# A helical minibinder at the surface of a TfoX N-terminal domain

The starting design was an 86-residue helical minibinder that laid its first two helices across the strands and loops of its target, a TfoX N-terminal domain-containing protein from Pseudomonadota. Every structure and every effect on binding described here came from a computational prediction, and none was measured.

Target sequence: MLLGPVVPRGMFGGWGFFLDGTMIALVAGEALYLKTDATTRPRFEAAGSEAFVYRSRKGPVAMSYWRAPAGSEADPGAMLPWAELAVAAARRAATRKASRQQR

Starting binder sequence: DEDDVEDLLEAFRQLYQMFGGGTDAADEVFEALFEDYAEQGGKENVERLIRRQERVVRRNQRRMTPRKRRTMRRLLRLQKRAVRAL

Structure prediction before any mutation:
């Protein structure tokens, strides 16, 4: 199953994957992180994943992007269900953004 | 706390540079990440944080290299764009 046209945007140190102008995933270091929201995050937590966290000296800066679970990177079939959750979360975020901009 | 704002600003700068800061690609990734951060924190709270960061940059700009100053200003512009879209 294909997710539609995903556009990679990036350079040597990391990159993002965009679908219809909304980022659905990013690579930082050697890890892939997938967009989540309140609806999907429990599935990532149950799979033992953790959020992309960039630490300052005073504390973490947590994002809604969560590491692709262990085993999902083994093959495209294992990745697809998680990528679909990322797309769903991104679409919900795009809908919220569109609603706010009409005020 | 102003020290916390300085630390957070530096963390954002390091994150931005990780994606190849100064490039269009890094701008897009950072803007998307900051949109996400701002959505969680709330528009008004993050706008206040941006203003605090602007004050930090103004206070320290004479101690920055021209390159770092340009990066900080670009970073703040990206933050403002992300928040405006919310």
């Amino acid at each position: 199953m294909l997710l539609g046209p995903v556009v990679p945007r990036g350079m040597f140190g990391g990159w993002g994957f965009f679908l219809d102008g909304t980022m659905i995933a990013l690579v930082a270091g050697e890890a892939l992180y997938l967009k989540t929201d309140a609806t999907t995050r429990p599935r990532f937590e149950a799979a033992g994943s953790e959020a992309f966290v960039y630490r300052s000296r005073k504390g973490p800066v947590a994002m809604s992007y969560w590491r692709a679970p262990a085993g999902s990177e083994a093959d495209p079939g294992a990745m697809l269900p998680w990528a679909e959750l990322a797309v769903a979360a991104a679409r919900r975020a795009a809908t919220r953004k569109a609603s706010r901009q009409q005020r | 706390d102003e020290d916390d704002v300085e630390d957070l600003l530096e963390a954002f700068r390091q994150l931005y540079q990780m994606f190849g800061g100064g490039t269009d690609a890094a701008d897009e990734v950072f803007e998307a990440l900051f949109e996400d951060y701002a959505e969680q924190g709330g528009k008004e709270n993050v706008e206040r944080l941006i203003r605090r960061q602007e004050r930090v940059v103004r206070r320290n700009q004479r101690r920055m290299t021209p390159r770092k100053r340009r990066t900080m200003r670009r970073l703040l512009r990206l933050q403002k764009r992300a928040v405006r879209a919310l």

On binder helix 1, A11 and L15 rested against target Y54, and F19 against target G14 and W15. On helix 2, V29, A32 and L33 covered a hydrophobic patch around target M23. Acidic binder residues formed salt bridges around this patch, and one of them, D36, also hydrogen-bonded to target S64.

Each variant was made by swapping binder residues in the template, the best design at that point, and was compared with it.

## The flanks of the hydrophobic patch

The first variant combined L8E, E28L and Y37F. Binder L8 had grazed target V61, E28 had formed a salt bridge with target R9, and Y37 had leaned on target V61. Predicted affinity rose, and this variant became the template.

The new L28 lay against target R9 and F18, F37 met target Y54, and E8 only brushed target Y54 and S56. Binder D4 also gained a salt bridge to target R57, and Q40 a hydrogen bond to the backbone of target A62. Added packing against aromatic rings may have outweighed the lost salt bridge, although no single swap could be credited.

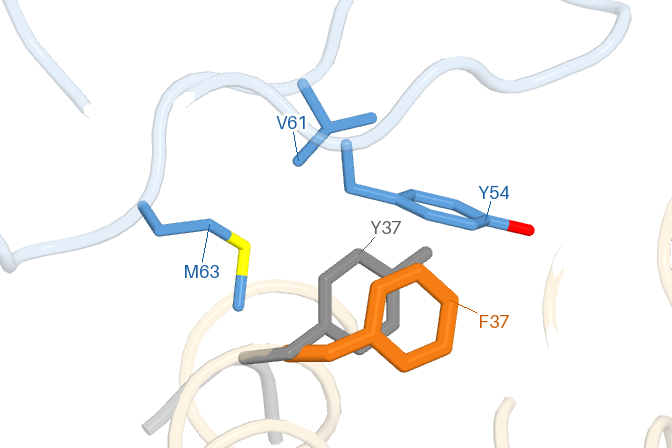
Y37F beside target Y54, V61 and M63, with the old side chain in gray, the new one in orange and target residues in blue. In every panel, a dashed line is a polar contact in that particular model; some don't hold up in repeat predictions, and the text doesn't count them.

Next came F19D with D36Q. Binder F19 had sat against target G14 and W15, while D36 had touched target M63 and hydrogen-bonded to both the backbone and side chain of target S64. The variant was expected to be a much weaker binder and was dropped. It could not be placed reliably on the target. Putting a charge where a ring had packed, disturbing the bonds to the serine, or both could have been responsible.

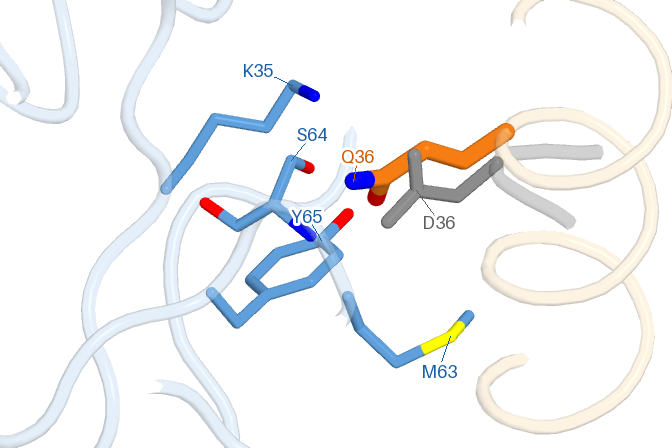
D36Q, overlaid on the template's pose, near target K35, M63, S64 and Y65.

F19N and L28A replaced the ring beside target G14 and W15 and the leucine on target R9 and F18. Predicted affinity was lower, so the template stayed. Binder N19 kept only target W15, and binder A28 only target F18. Contacts with target F52, R57 and A62 also disappeared, though binder A85 gained a backbone hydrogen bond to target R100. The smaller side chains probably covered the surface less completely.

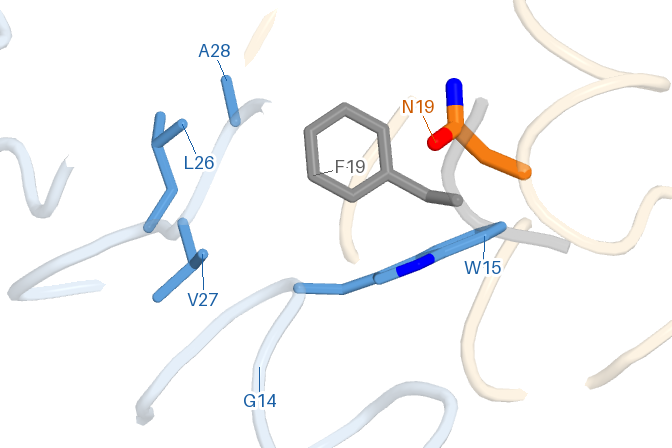
F19N among target G14, W15, L26, V27 and A28.

## Around target W15, F18 and M23

V29Y changed only the valine that sat on target F18 and M23. The swap was predicted to be very harmful and was not kept. No dependable binding arrangement emerged. Tyrosine is much larger than valine, and a likely explanation was that it could not fit where helix 2 approached the target's strands.

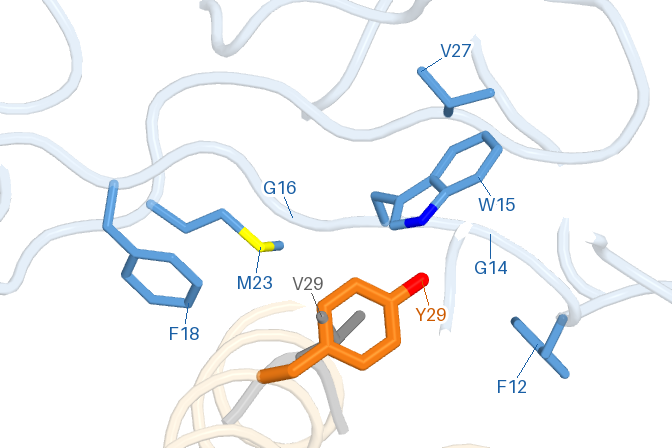
V29Y with nearby target residues, including W15, G16, F18 and M23.

Another variant joined A25G, V29Q and A85R. Binder A25 had touched target R9, V29 had covered target F18 and M23, and A85, on helix 4, had skimmed target K97, R100 and Q101. Predicted affinity fell sharply, and the swaps were discarded. The complex was too uncertain for its contacts to be read. Glycine can loosen a helix and glutamine brings a polar group to a greasy site, but neither effect could be separated from that of the added arginine.

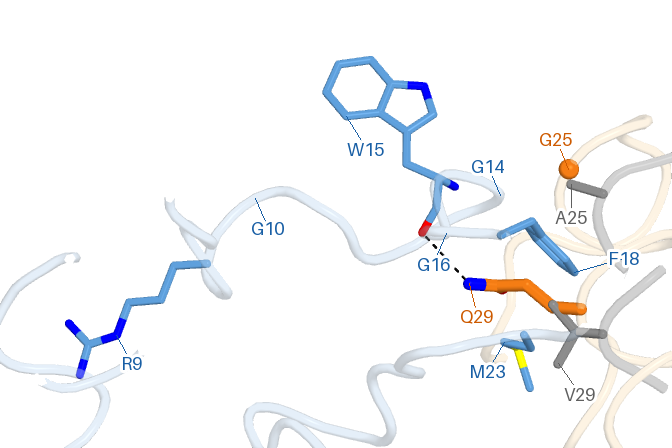
V29Q and A25G near target R9, G10, W15, F18 and M23.

F19M, made alone, exchanged the ring on target G14 and W15 for a flexible hydrophobic chain. The variant was far inferior by the score and was set aside. Binder M19 made a backbone hydrogen bond to target W15 in place of the earlier packing, and V29 lost contact with target F18. This suggested that the ring's shape mattered beyond its hydrophobicity. The contacts did not explain why the earlier variant carrying asparagine here had suffered less.

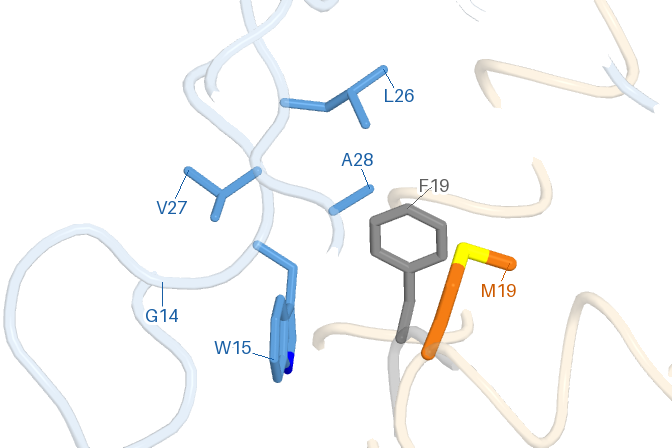
F19M beside target G14, W15, L26, V27 and A28.

Q14S, M18Y and E35F were then tried together. Binder Q14 had no steady partner, M18 had touched target A28 and shared a backbone hydrogen bond with target G14, and E35 had formed a salt bridge with target K97. Predicted affinity was much lower, leaving the template unchanged.

Binder Y18 hydrogen-bonded to the backbone of target G13 and G29, F35 scarcely reached target R100, and S14 remained unengaged. The salt bridges to target K97 and R57 were lost, as was packing by binder F19 on target W15 and by L33 on target L26. The new hydrogen bonds apparently did not repay these losses.

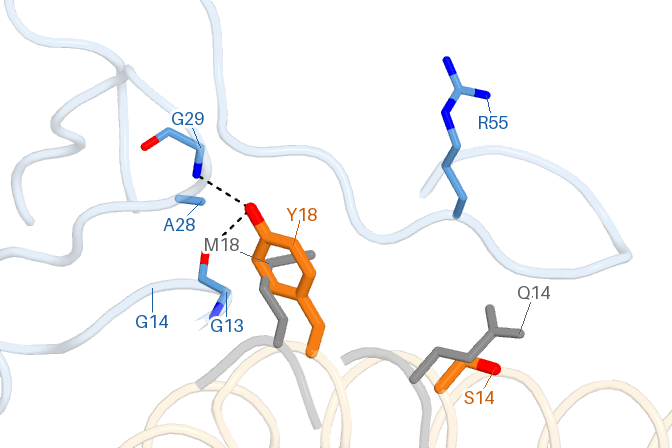
M18Y and Q14S with target G13, G14, A28, G29 and R55.

The next variant carried D4L, F19I and L33E. Binder D4 had paired with target R57, F19 had lain on target G14 and W15, and L33 had nestled among target M23, L26, M63 and Y65. The combination was predicted to be very harmful and was rejected. No trustworthy placement was found. Burying a carboxylate at position 33 was a plausible cause, although the salt bridge and the ring were removed at the same time.

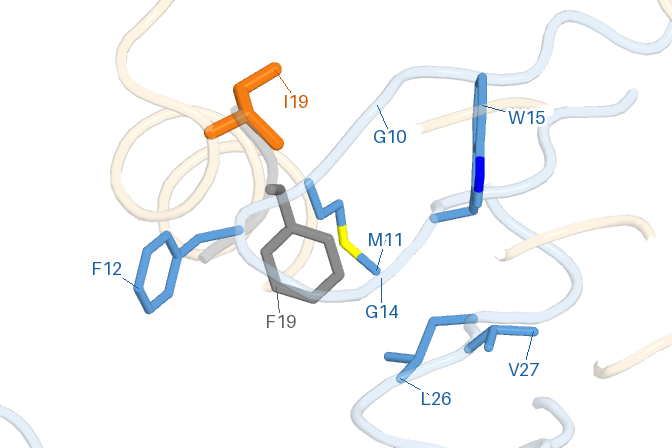
F19I with surrounding target residues, including F12, G14, W15 and L26.

## The rim near target S64 and the binder's other surfaces

Q40K replaced the glutamine that had hydrogen-bonded to the backbone of target A62. The variant was expected to be a much stronger binder and became the template.

Binder K40 lay against target M63 and hydrogen-bonded to target S64, despite the like charge of target R41 nearby. On helix 1, E8 now pressed against target Y54 and hydrogen-bonded to target Y54 and S56. Lysine offers a long hydrocarbon stem and a tip that donates hydrogen bonds, which may have suited the adjacent methionine and serine and helped seat both helices.

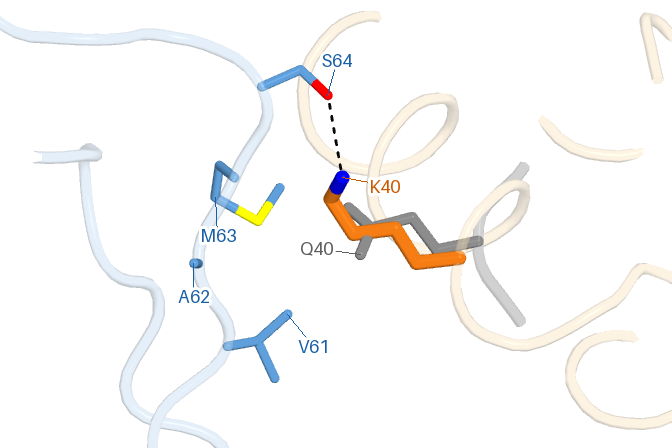
Q40K beside target V61, A62, M63 and S64.

R13Y on helix 1 and Q53M on helix 3 changed two residues with no steady target contact. The variant was superior by the score, and both swaps were carried forward. Neither new side chain engaged the target, so contacts did not explain the gain. An indirect effect on the binder's fold was one possibility.

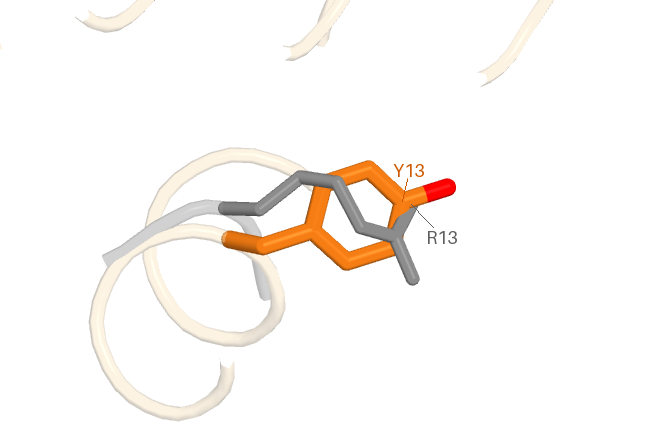
R13Y on the binder, with no target residue close enough to be drawn.

## Along target Y54 and its neighboring loop

A11Q, A25N and D36H came next. Binder A11 had rested on target Y54, A25 on target R9, and D36 on target M63 and S64, with hydrogen bonds to the serine. Predicted affinity fell steeply, and the template was retained. The binder's position was left unresolved. Larger residues may have crowded the two alanine sites, and histidine may not have reproduced the aspartate's bonds.

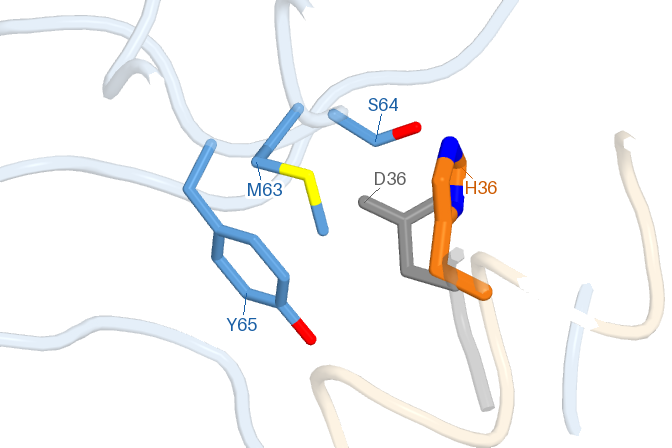
D36H, superimposed on the template's pose, with target M63, S64 and Y65.

Another variant combined D4E, A11W and K40T. Binder D4 had formed a salt bridge with target R57, A11 had touched target Y54, and K40 had engaged target M63 and S64. It was expected to be a far weaker binder and was not adopted.

Binder E4 bridged to target K58 instead, W11 still touched target Y54, and T40 only grazed target A62. Despite gains elsewhere, including a salt bridge from D36 to target K35, binder E8 lost its hydrogen bonds to target S56 and R57, and L15 came off target Y54. The tryptophan may have displaced helix 1, while threonine probably lacked the lysine's reach.

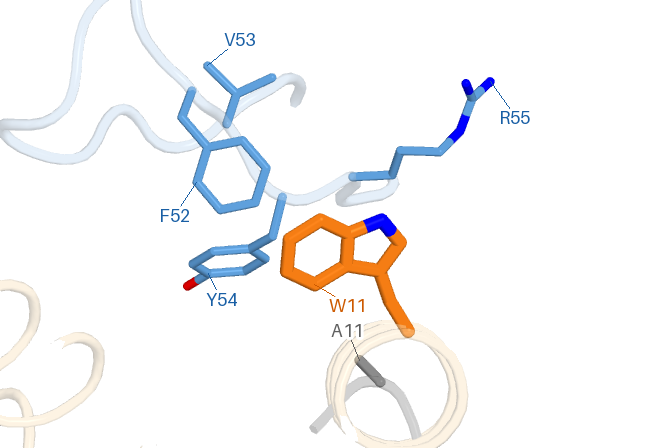
A11W next to target F52, V53, Y54 and R55.

E8L and L28R were made as a pair. Binder E8 had hydrogen-bonded to target Y54, S56 and the backbone of R57, and L28 had covered target R9 and F18. The pair was predicted to be very harmful and was dropped.

Binder L8 made only glancing contact with target Y54. R28 kept the leucine's partners but put a positive charge beside target R9. Binder F37 and K40 lost their packing on target Y54 and M63, respectively. Missing hydrogen bonds and charge repulsion were both likely costs, and new salt bridges to target K58 and R96 did not offset the losses.

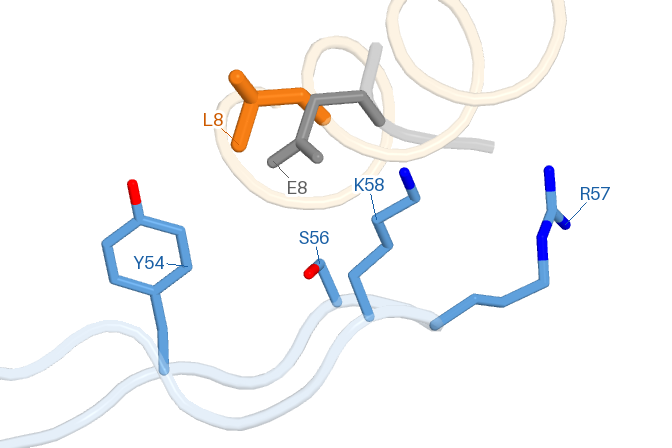
E8L facing target Y54, S56, R57 and K58.

E8N and E35Y replaced that same hydrogen-bonding glutamate and another that now only skimmed target K97 and R100. Predicted affinity was far lower, and neither swap was kept. The modelled complex was unreliable. Asparagine, shorter and uncharged, may have failed to sustain the glutamate's bonds, though the tyrosine could also have contributed.

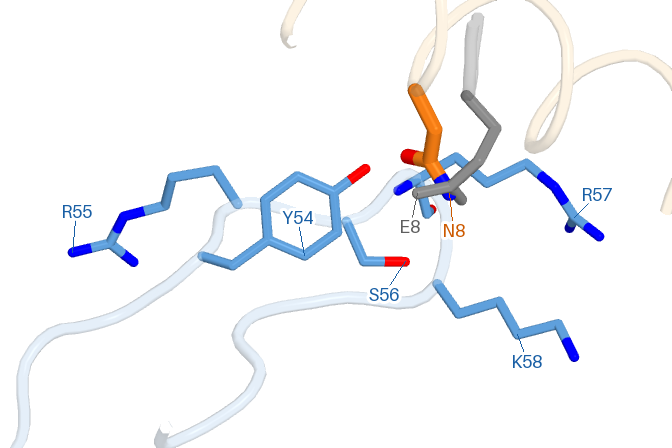
E8N, laid over the template's pose, near target Y54, R55, S56, R57 and K58.

## Helix 2 across the target's strands

M18Y, V29Q and D36E were combined next. Binder M18 had lightly touched several target residues, including G13 and A28, V29 had sat on target F18 and M23, and D36 had bonded to target S64. The variant was far inferior by the score, so the template stood.

Binder Y18 hydrogen-bonded to the backbone of target G29, and E36 kept the serine bonds while adding a salt bridge to target K35. Q29, however, traded target F18 for W15 and G16. Binder L33 lost target M23 and F52, and F19 lost target G14. Extra polar contacts seemed unable to compensate for a disturbed hydrophobic center.

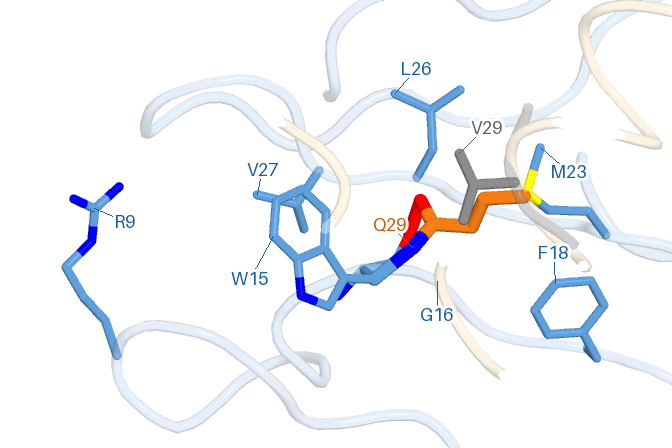
V29Q among target residues including W15, G16, F18, M23 and L26.

M18L, V29H and K40F altered the loosely engaged methionine, the valine on target F18 and M23, and the lysine on target M63 and S64. Predicted affinity fell greatly, and the variant was discarded. It had no convincing position on the target. Histidine, like tyrosine and glutamine, may have been too large or polar for position 29, and phenylalanine could not supply the lysine's side-chain hydrogen bond.

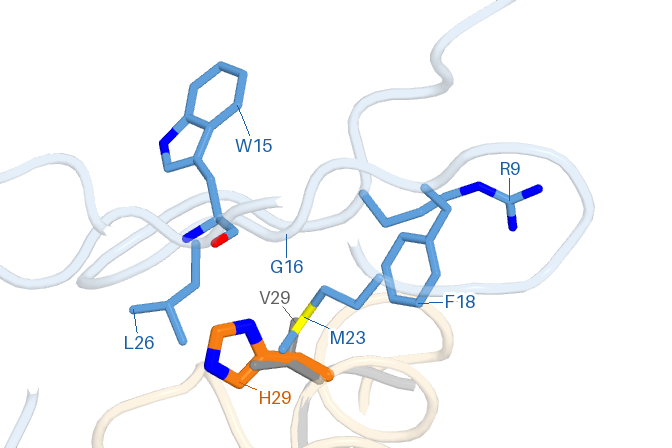
V29H, overlaid on the template's pose, near target W15, G16, F18 and M23.

L33A, E35G and D36E all lay on helix 2. Binder L33 had contacted target M23, L26, F52, M63 and Y65, E35 had brushed target K97 and R100, and D36 had bonded to target S64. The variant was expected to be a much weaker binder and was not carried forward. No reliable interface could be modelled. Alanine probably left a hollow where leucine had packed, and glycine may have weakened the helix, but the three effects were not separated.

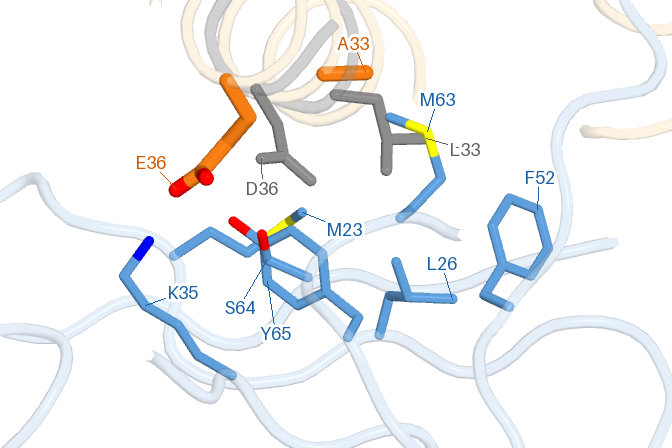
L33A and D36E, placed on the template's pose, with target M23, L26, K35, F52, M63, S64 and Y65.

## The whole interface

The best design overall carried L8E, R13Y, E28L, Y37F, Q40K and Q53M. Its predicted affinity was far higher than that of the starting design, and its interface was modelled with confidence.

Final binder sequence: DEDDVEDELEAFYQLYQMFGGGTDAADLVFEALFEDFAEKGGKENVERLIRRMERVVRRNQRRMTPRKRRTMRRLLRLQKRAVRAL

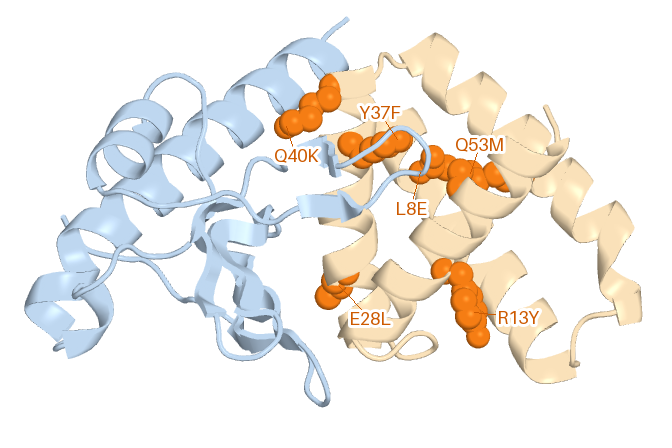
The final complex, with the target in pale blue, the binder in pale orange and side chains that differ from the start as orange spheres.

The predictions favored a closely fitted hydrophobic center. In the binder, this meant a compact V29 on target F18 and M23, a leucine at 33 among target M23, L26, F52, M63 and Y65, and an aromatic F19 by target G14 and L26. Around them, nonpolar L28 covered target R9 and F18, while binder A11, F12, L15 and F37 gathered on target Y54.

At the edges, they favored polar side chains with suitable reach: binder E8 for target Y54 and S56, D4 for target R57, and D36 and K40 for target S64. The evidence was clearest for binder F19, V29 and K40, where single swaps were tested, and the other preferences were inferred from combinations.

The predictions disfavored variants that put bulk at binder position 11 or 29, removed the ring at 19, shrank or charged 33, or set a positive charge at 28 beside target R9. Additional salt bridges at the rim did not rescue variants that gave up central packing or the hydrogen bonds of binder E8.